# Stepwise edits to a nanobody against ribosomal protein uL24

A leucine in an otherwise largely polar loop, flanked by strands rich in charged residues, distinguishes the site examined here on large ribosomal subunit protein uL24 of Staphylococcus aureus. All structures and binding effects described were computed, and none was measured in a laboratory.

Target sequence: MHIKKGDNVKVIAGKDKGKEGKVIATLPKKDRVVVEGVNIMKKHQKPTQLNPEGGILETEAAIHVSNVQLLDPKTNEPTRVGYKFVDGKKVRIAKKSGEEIKSNN

Starting nanobody (VHH) sequence: EVQLVESGGGLVQPGRSLTLSCAASGFTFSNNPSGWYRQAPGKQRELVAAIGNGRTKYADSVKGRFTISRDNAKNSIYLQMNSLRPEDTALYYCAAERITYYGRDTYWGQGTQVTVSS

Predicted starting complex, target first:
Amino acid sequence: MHIKKGDNVKVIAGKDKGKEGKVIATLPKKDRVVVEGVNIMKKHQKPTQLNPEGGILETEAAIHVSNVQLLDPKTNEPTRVGYKFVDGKKVRIAKKSGEEIKSNN
Amino acid sequence: EVQLVESGGGLVQPGRSLTLSCAASGFTFSNNPSGWYRQAPGKQRELVAAIGNGRTKYADSVKGRFTISRDNAKNSIYLQMNSLRPEDTALYYCAAERITYYGRDTYWGQGTQVTVSS
Repeated sequence: MHIKKGDNVKVIAGKDKGKEGKVIATLPKKDRVVVEGVNIMKKHQKPTQLNPEGGILETEAAIHVSNVQLLDPKTNEPTRVGYKFVDGKKVRIAKKSGEEIKSNN
Repeated sequence: EVQLVESGGGLVQPGRSLTLSCAASGFTFSNNPSGWYRQAPGKQRELVAAIGNGRTKYADSVKGRFTISRDNAKNSIYLQMNSLRPEDTALYYCAAERITYYGRDTYWGQGTQVTVSS
């Protein structure tokens, strides 16, 4: 999966099309990502000691990676992902700008 | 990487006060459930105080003496401990939860020792 935690993406399909956000988690085995502010769903949370009332929480549910596209770090536009080697390491690049796609994960 | 770092522990006499602080990095307290636990030697870790989205909770043994607070600008939570007693002696831990649709992550600090003794 070419998308990593911390990446900025744009939703390109589905009910949240046009939204942009930071990837806050990935589910690589299911080809899914969780994007901040995207696919907000209600979930009933069981009580815990730190949250003894529990309740209904609205939080981001995962979406399929095919519904998002990485944003070019230079232009902030959707981009395809390429690869190159830097110091013997394979890094992701935005194909149009050539900029390395870095994430803080 | 999430880190919770406690400070403010020490040795104090009964009846005195201490303020514990917990600063977070890689995590934002905001409205996430968080709080303080303590563990005395030979005992199970127990909740002392919790703070969440607009609500607080305290163990019965500390009600009226301890106050939890949160400062989102400093990304920290605090425990003001007044009228300390020898039975408050314990290792105090900062804890927080990050809740997602698919699960819950719980984070712990390494603890700060509070000893109340004559």

Residues were numbered sequentially along each chain, without an antibody numbering scheme. Each step edited the best binder so far, termed the reference, and was compared with it.

## Step 1: Y101M

Binder Tyr101, in CDR3, was replaced by the more flexible methionine. The starting design could not be placed reliably on the target, so the tyrosine had no assignable partners. With this edit, the binder was predicted to bind about as strongly as before. Its placement remained uncertain, and the edit was set aside.

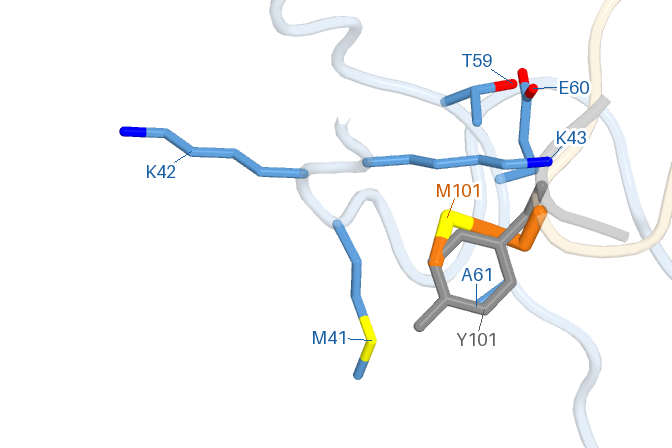
Y101M, with the old side chain in gray, the new one in orange, and target residues including Lys43, Thr59 and Glu60 in blue. Each close-up shows one of several predicted models, with close polar atoms joined by dashes; a bond that most other predictions lack is treated as absent in the text.

## Step 2: R104E

The charge of binder Arg104, another CDR3 residue without defined partners, was reversed. The variant's predicted binding paralleled that of the reference. No dependable binding mode emerged, and arginine was retained.

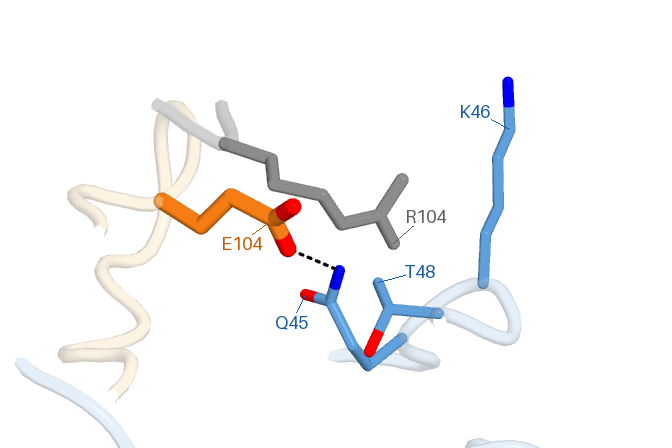
R104E, shown with target Gln45, Lys46 and Thr48.

## Step 3: Y101I and R104L

The same two unplaced binder residues were both given branched aliphatic side chains. The predicted outcome was essentially no change in affinity. The complex was still poorly defined, and neither edit was kept.

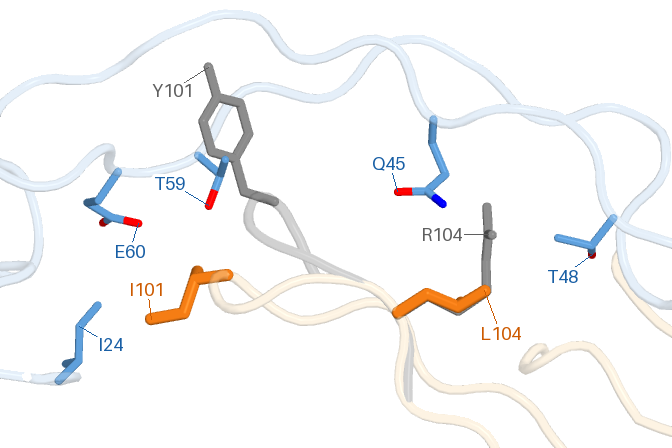
Y101I and R104L near target Gln45, Thr48, Thr59 and Glu60, with the old binder laid onto the new pose.

## Step 4: A95V and Y101N

Binder Ala95, at the base of CDR3, was enlarged to valine, and Tyr101 became a small polar asparagine. Neither original residue had established contacts. Binding was expected to fall, and the pair was discarded. Without a trustworthy complex, the loss could not be traced to a contact or to either edit.

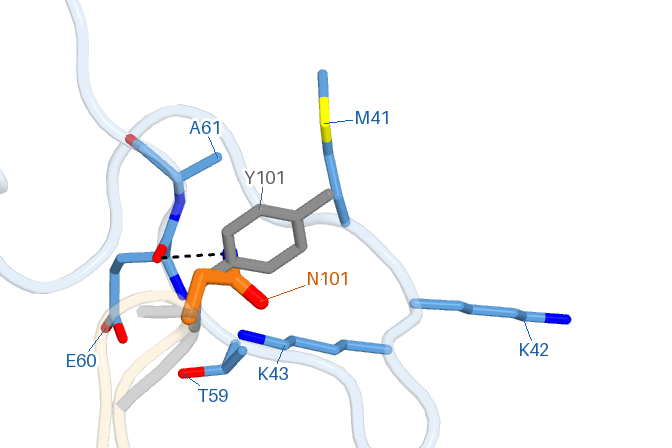
Y101N, shown with target Met41 to Lys43 and Thr59 to Ala61.

## Step 5: R55K and E97M

Binder Arg55 in CDR2 became lysine, preserving its charge, while Glu97 in CDR3 became neutral methionine. Their original partners were likewise unknown. So edited, the binder was predicted to hold the target about as tightly. Its orientation stayed unresolved, and the starting design remained the reference.

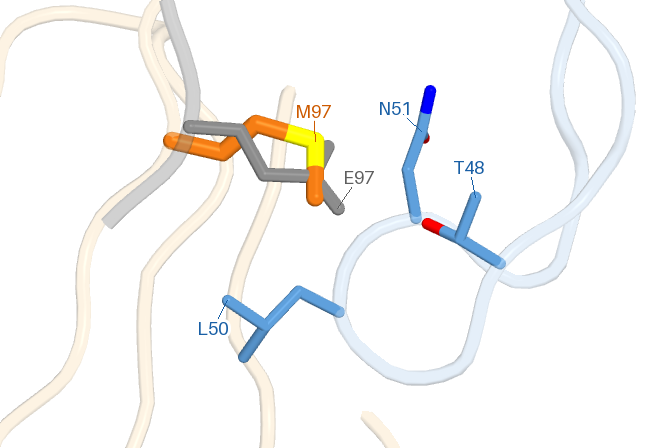
E97M, shown with target Thr48, Leu50 and Asn51.

## Step 6: I99V, Y101M and D105E

In the binder's still unplaced CDR3, Ile99 was shortened, Tyr101 became methionine and Asp105 was lengthened. In predicted binding, this variant outperformed the reference, and all three edits were carried forward.

A defined complex now appeared. Binder Val99 rested against target Gln45 and Leu57 and made a backbone hydrogen bond to Thr59. Binder Met101 lay against target Lys43, Thr59 and Ala61, with a main-chain hydrogen bond to the backbone of Glu60. Binder Glu105 formed a salt bridge with target Lys5. The backbone bonds suggested that CDR3 had aligned along a target strand. Since Y101M alone had been neutral, the gain apparently required at least one of the other edits.

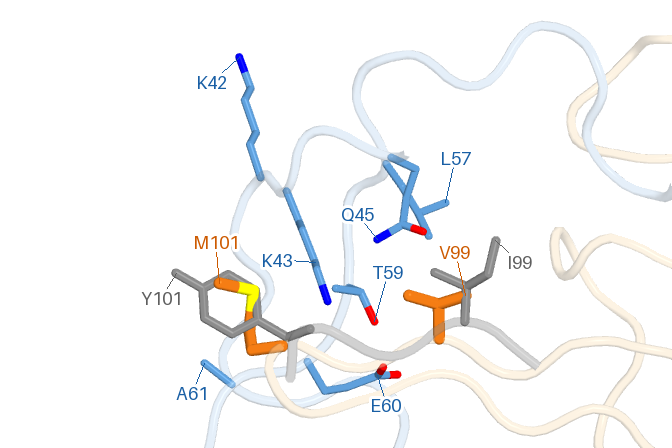
Y101M and I99V, shown with target Lys43, Gln45, Leu57, Thr59 and Glu60.

## Step 7: K57Y and A95M

Binder Lys57 in CDR2, which leaned on target Pro52, became tyrosine, and binder Ala95, which grazed target Leu50, became methionine. The computed result was no appreciable change in affinity, and the reference stood.

Tyr57 kept the proline contact, and Met95 reached the leucine more fully. Binder Arg98 gained a salt bridge to target Glu36, but binder Pro33 lost target Asn51 and binder Glu97 lost target Thr48. These changes may have offset one another.

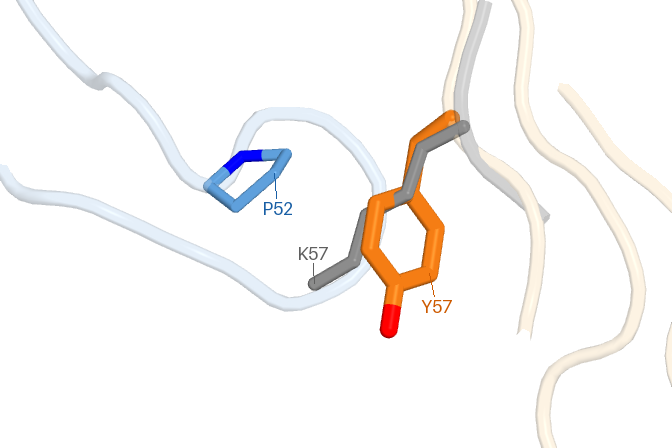
K57Y, shown with target Pro52.

## Step 8: N31R, R104E and T106D

Binder Asn31 in CDR1 and Thr106 in CDR3, neither in steady contact, became arginine and aspartate. Binder Arg104, which lay against target Thr48, became glutamate. Binding was expected to rise, and this variant became the reference.

Binder Arg31 packed against target Glu58 and formed a salt bridge with Glu60, while binder Glu104 paired with target Lys43. Binder Asp106 found no lasting partner, and binder Glu97 gained a hydrogen bond to target Gln45. Charge complementarity was the likely benefit, although no edit was isolated. R104E had been neutral in step 2, so any contribution from it probably depended on other edits.

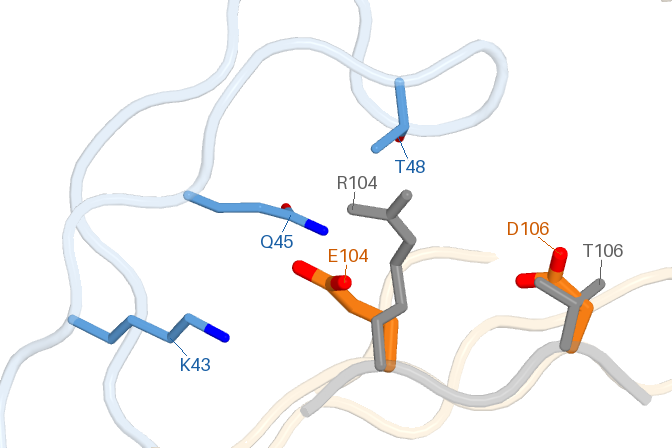
R104E and T106D, shown with target Lys43, Gln45 and Thr48.

## Step 9: R31N, V99I and E104R

Three binder residues reverted to their starting identities. Arg31 and Glu104 had paired with target Glu60 and Lys43, and Val99 had engaged target Lys43, Leu57 and Thr59. With these reversions, the binder was predicted to bind less strongly, and they were rejected.

Both salt bridges disappeared. Binder Ile99 touched target Gln45 and Leu57 but lacked the backbone bond to Thr59. Lost charge pairing and poorer strand alignment were both plausible causes, and their shares could not be separated.

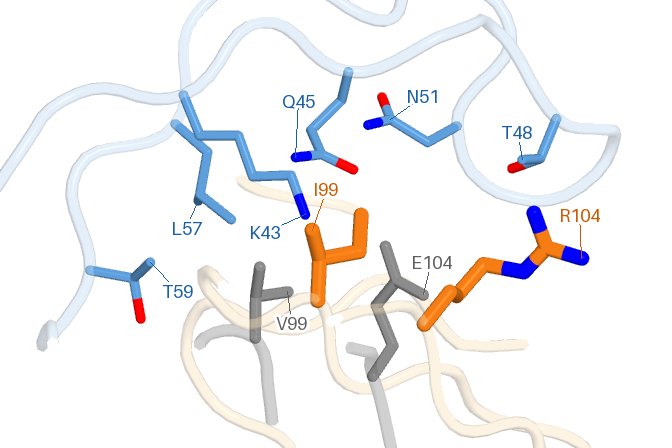
V99I and E104R, shown with target Lys43, Gln45, Thr48, Leu57 and Thr59.

## Step 10: G52V and G103S

Two binder glycines received side chains. Gly52 in CDR2 had no persistent contact, and Gly103 in CDR3 only brushed target Lys43. The variant's modelled binding surpassed that of the reference, and both edits were adopted.

Binder Val52 settled against target Asn51, whereas Ser103 remained as marginal as the glycine. Binder Tyr37 and Asn53 gained hydrogen bonds to the backbones of target Gln49 and Ile56, respectively, though binder Pro33 left target Leu50 and Asn51. Added packing or reduced loop flexibility could have accounted for the gain.

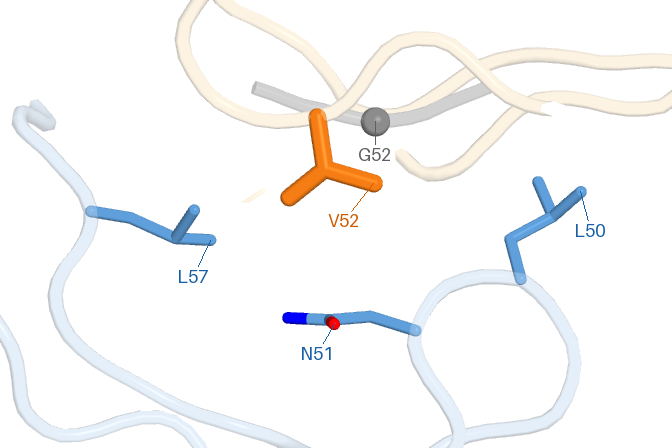
G52V, shown with target Leu50, Asn51 and Leu57.

## Step 11: K57H, E97W and V99T

Binder Lys57, by now salt-bridged to target Glu53, became histidine. Binder Glu97, hydrogen-bonded to target Gln45 and Thr48, became tryptophan. Binder Val99, nestled against target Lys43, Leu57 and Thr59, became threonine. The predicted outcome was a large loss of affinity, and none was kept.

His57 exchanged the salt bridge for contact with target Pro52. Trp97 still touched target Thr48 and Leu50 but made neither hydrogen bond, and Thr99 kept its backbone bond while losing the packing. Bulk in a polar position and a hydroxyl in a nonpolar one may both have been costly, but the three edits were not tested separately.

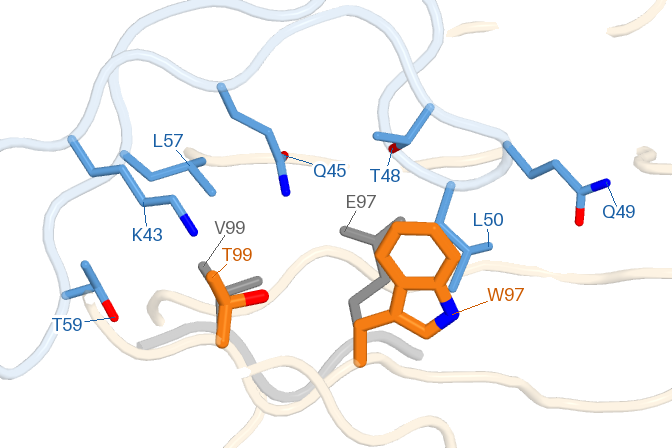
V99T and E97W, shown with target Gln45, Thr48, Leu50, Leu57 and Thr59.

## Step 12: T100R

Binder Thr100 in CDR3 became arginine. The threonine had sat against target Ile24 and Val34, with backbone hydrogen bonds to Lys43 and Thr59. Binding was expected to fall steeply, and threonine was retained.

Binder Arg100 hydrogen-bonded to the backbone of target Ile24 and kept the bond to Lys43, but lost the hydrophobic packing and the bond to Thr59. The salt bridge from binder Lys57 to target Glu53 also vanished. A long, charged side chain probably could not fit the nonpolar patch that accommodated threonine.

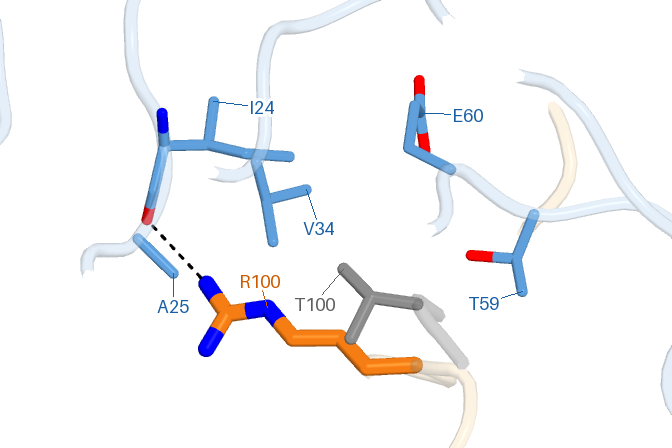
T100R, shown with target Ile24, Ala25, Val34, Thr59 and Glu60.

## Step 13: K57N, E104K and D106S

Binder Lys57 and Glu104, paired with target Glu53 and Lys43, became asparagine and lysine. Binder Asp106, which had no stable partner, became serine. The edited binder was predicted to bind about as strongly, leaving the reference unchanged.

Both salt bridges gave way to packing, with binder Asn57 on target Pro52 and binder Lys104 on target Thr48. Binder Ser106 stayed out of steady contact. The even result suggested either dispensable bridges or opposing effects among the edits.

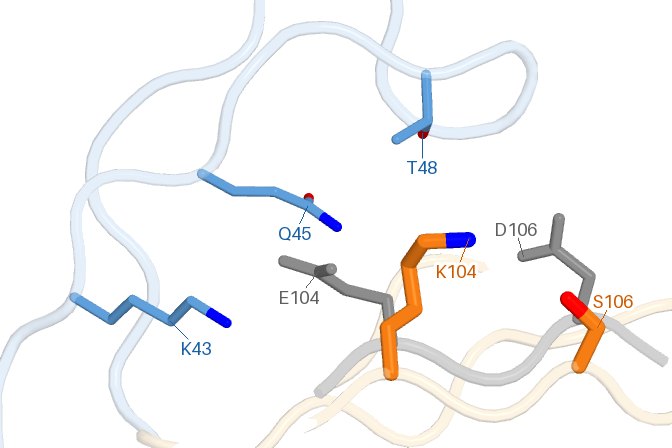
E104K and D106S, shown with target Lys43, Gln45 and Thr48.

## Step 14: K57N

Binder Lys57, the partner of target Glu53, was changed to asparagine on its own. Predicted binding exceeded that of the reference, and the edit was carried forward.

Binder Asn57 rested on target Pro52, and binder Pro33 regained target Leu50 and Asn51. Binder Tyr37 now hydrogen-bonded to target Gln49 without using that residue's backbone, while binder Ala95 lost target Leu50. The shorter side chain may have let this target loop seat better. Proline contact alone was an unlikely explanation, since tyrosine and histidine had made it too. The result also implied that E104K and D106S together had cancelled this benefit in step 13, plausibly by placing a positive charge near target Lys43.

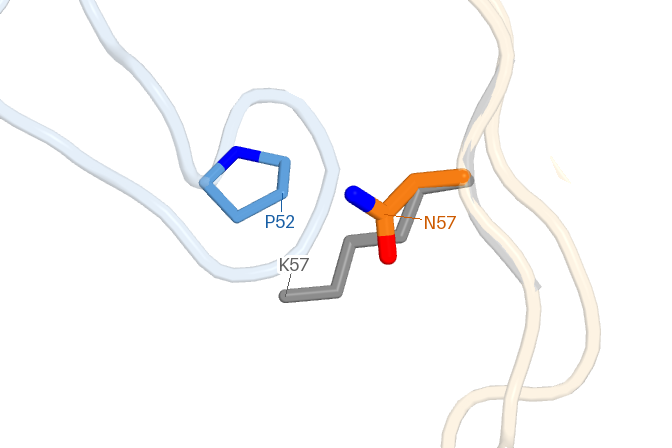
K57N near target Pro52, with the old binder laid onto the new pose.

## Step 15: G54E

Binder Gly54 in CDR2, which made no sustained contact, became glutamate. Binding was expected to hold, and glycine was kept. The glutamate also found no partner, consistent with a position outside the interface. Among the shifts elsewhere, target Glu36 traded a hydrogen bond with binder Thr28 for a salt bridge with binder Arg98.

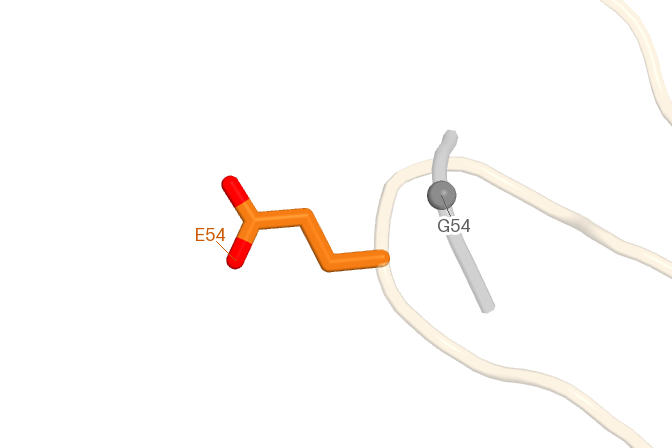
G54E, with no target residue near enough to be drawn.

## Step 16: V52N and S103Q

Binder Val52, in contact with target Asn51, became asparagine, and binder Ser103, which skimmed target Lys43, became glutamine. With these edits, the binder was predicted to bind less strongly, and both were dropped.

Binder Asn52 replaced the packing with a hydrogen bond to target Asn51, while binder Gln103 made only glancing contacts with target Lys5, Ile24, Ala25 and Lys43. Binder Pro33 lost target Leu57, and binder Glu104 lost target Gln45. The new bond may not have repaid the cost of desolvating an amide, although either edit could have been responsible.

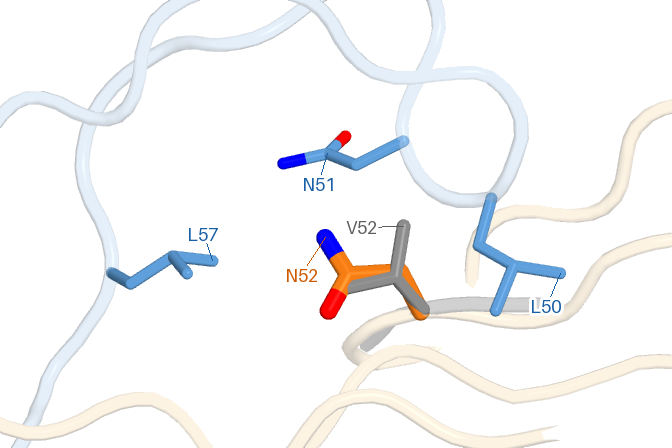
V52N, shown with target Leu50, Asn51 and Leu57.

## The resulting design

The best design came from step 14 and carried N31R, G52V, K57N, I99V, Y101M, G103S, R104E, D105E and T106D. Its predicted binding was far better than that of the starting nanobody, and its interface was modelled with moderate confidence.

Final sequence: EVQLVESGGGLVQPGRSLTLSCAASGFTFSRNPSGWYRQAPGKQRELVAAIVNGRTNYADSVKGRFTISRDNAKNSIYLQMNSLRPEDTALYYCAAERVTMYSEEDYWGQGTQVTVSS

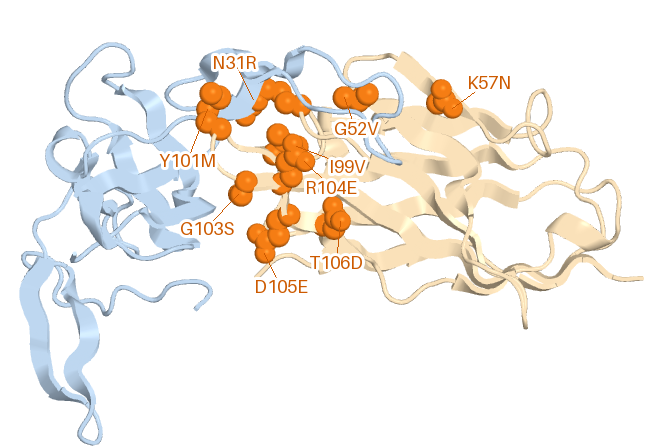
The whole final complex, with the target in pale blue, the binder in pale orange and side chains that differ from the start as orange spheres.

## What the predictions favored

The predictions favored a CDR3 lying along the target strands, secured by backbone hydrogen bonds and closely fitting side chains. This meant a small nonpolar residue at binder position 99, a compact threonine at 100 against target Ile24 and Val34, and a flexible methionine at 101. Binder Tyr102, never edited, extended the packing to target Leu27 and Ala62.

Around this core, the preferred designs offered a positive residue at binder position 31 for target Glu60, a negative one at 104 for target Lys43, and a hydrogen-bonding glutamate at 97 for target Gln45 and Thr48. The target loop bearing Leu50 was held by binder Pro33, Tyr37 and Ala50, with valine favored at binder position 52 and a short, neutral asparagine at 57. Binder Arg55 supplied the salt bridge to target Glu53.

The clearest substitution to avoid was arginine at binder position 100. Combined edits also argued, less directly, against tryptophan at 97, polar residues at 52 and 99, and removal of the charge pairs at 31 and 104. As position 57 showed, a salt bridge was not always worth preserving in the predicted complex.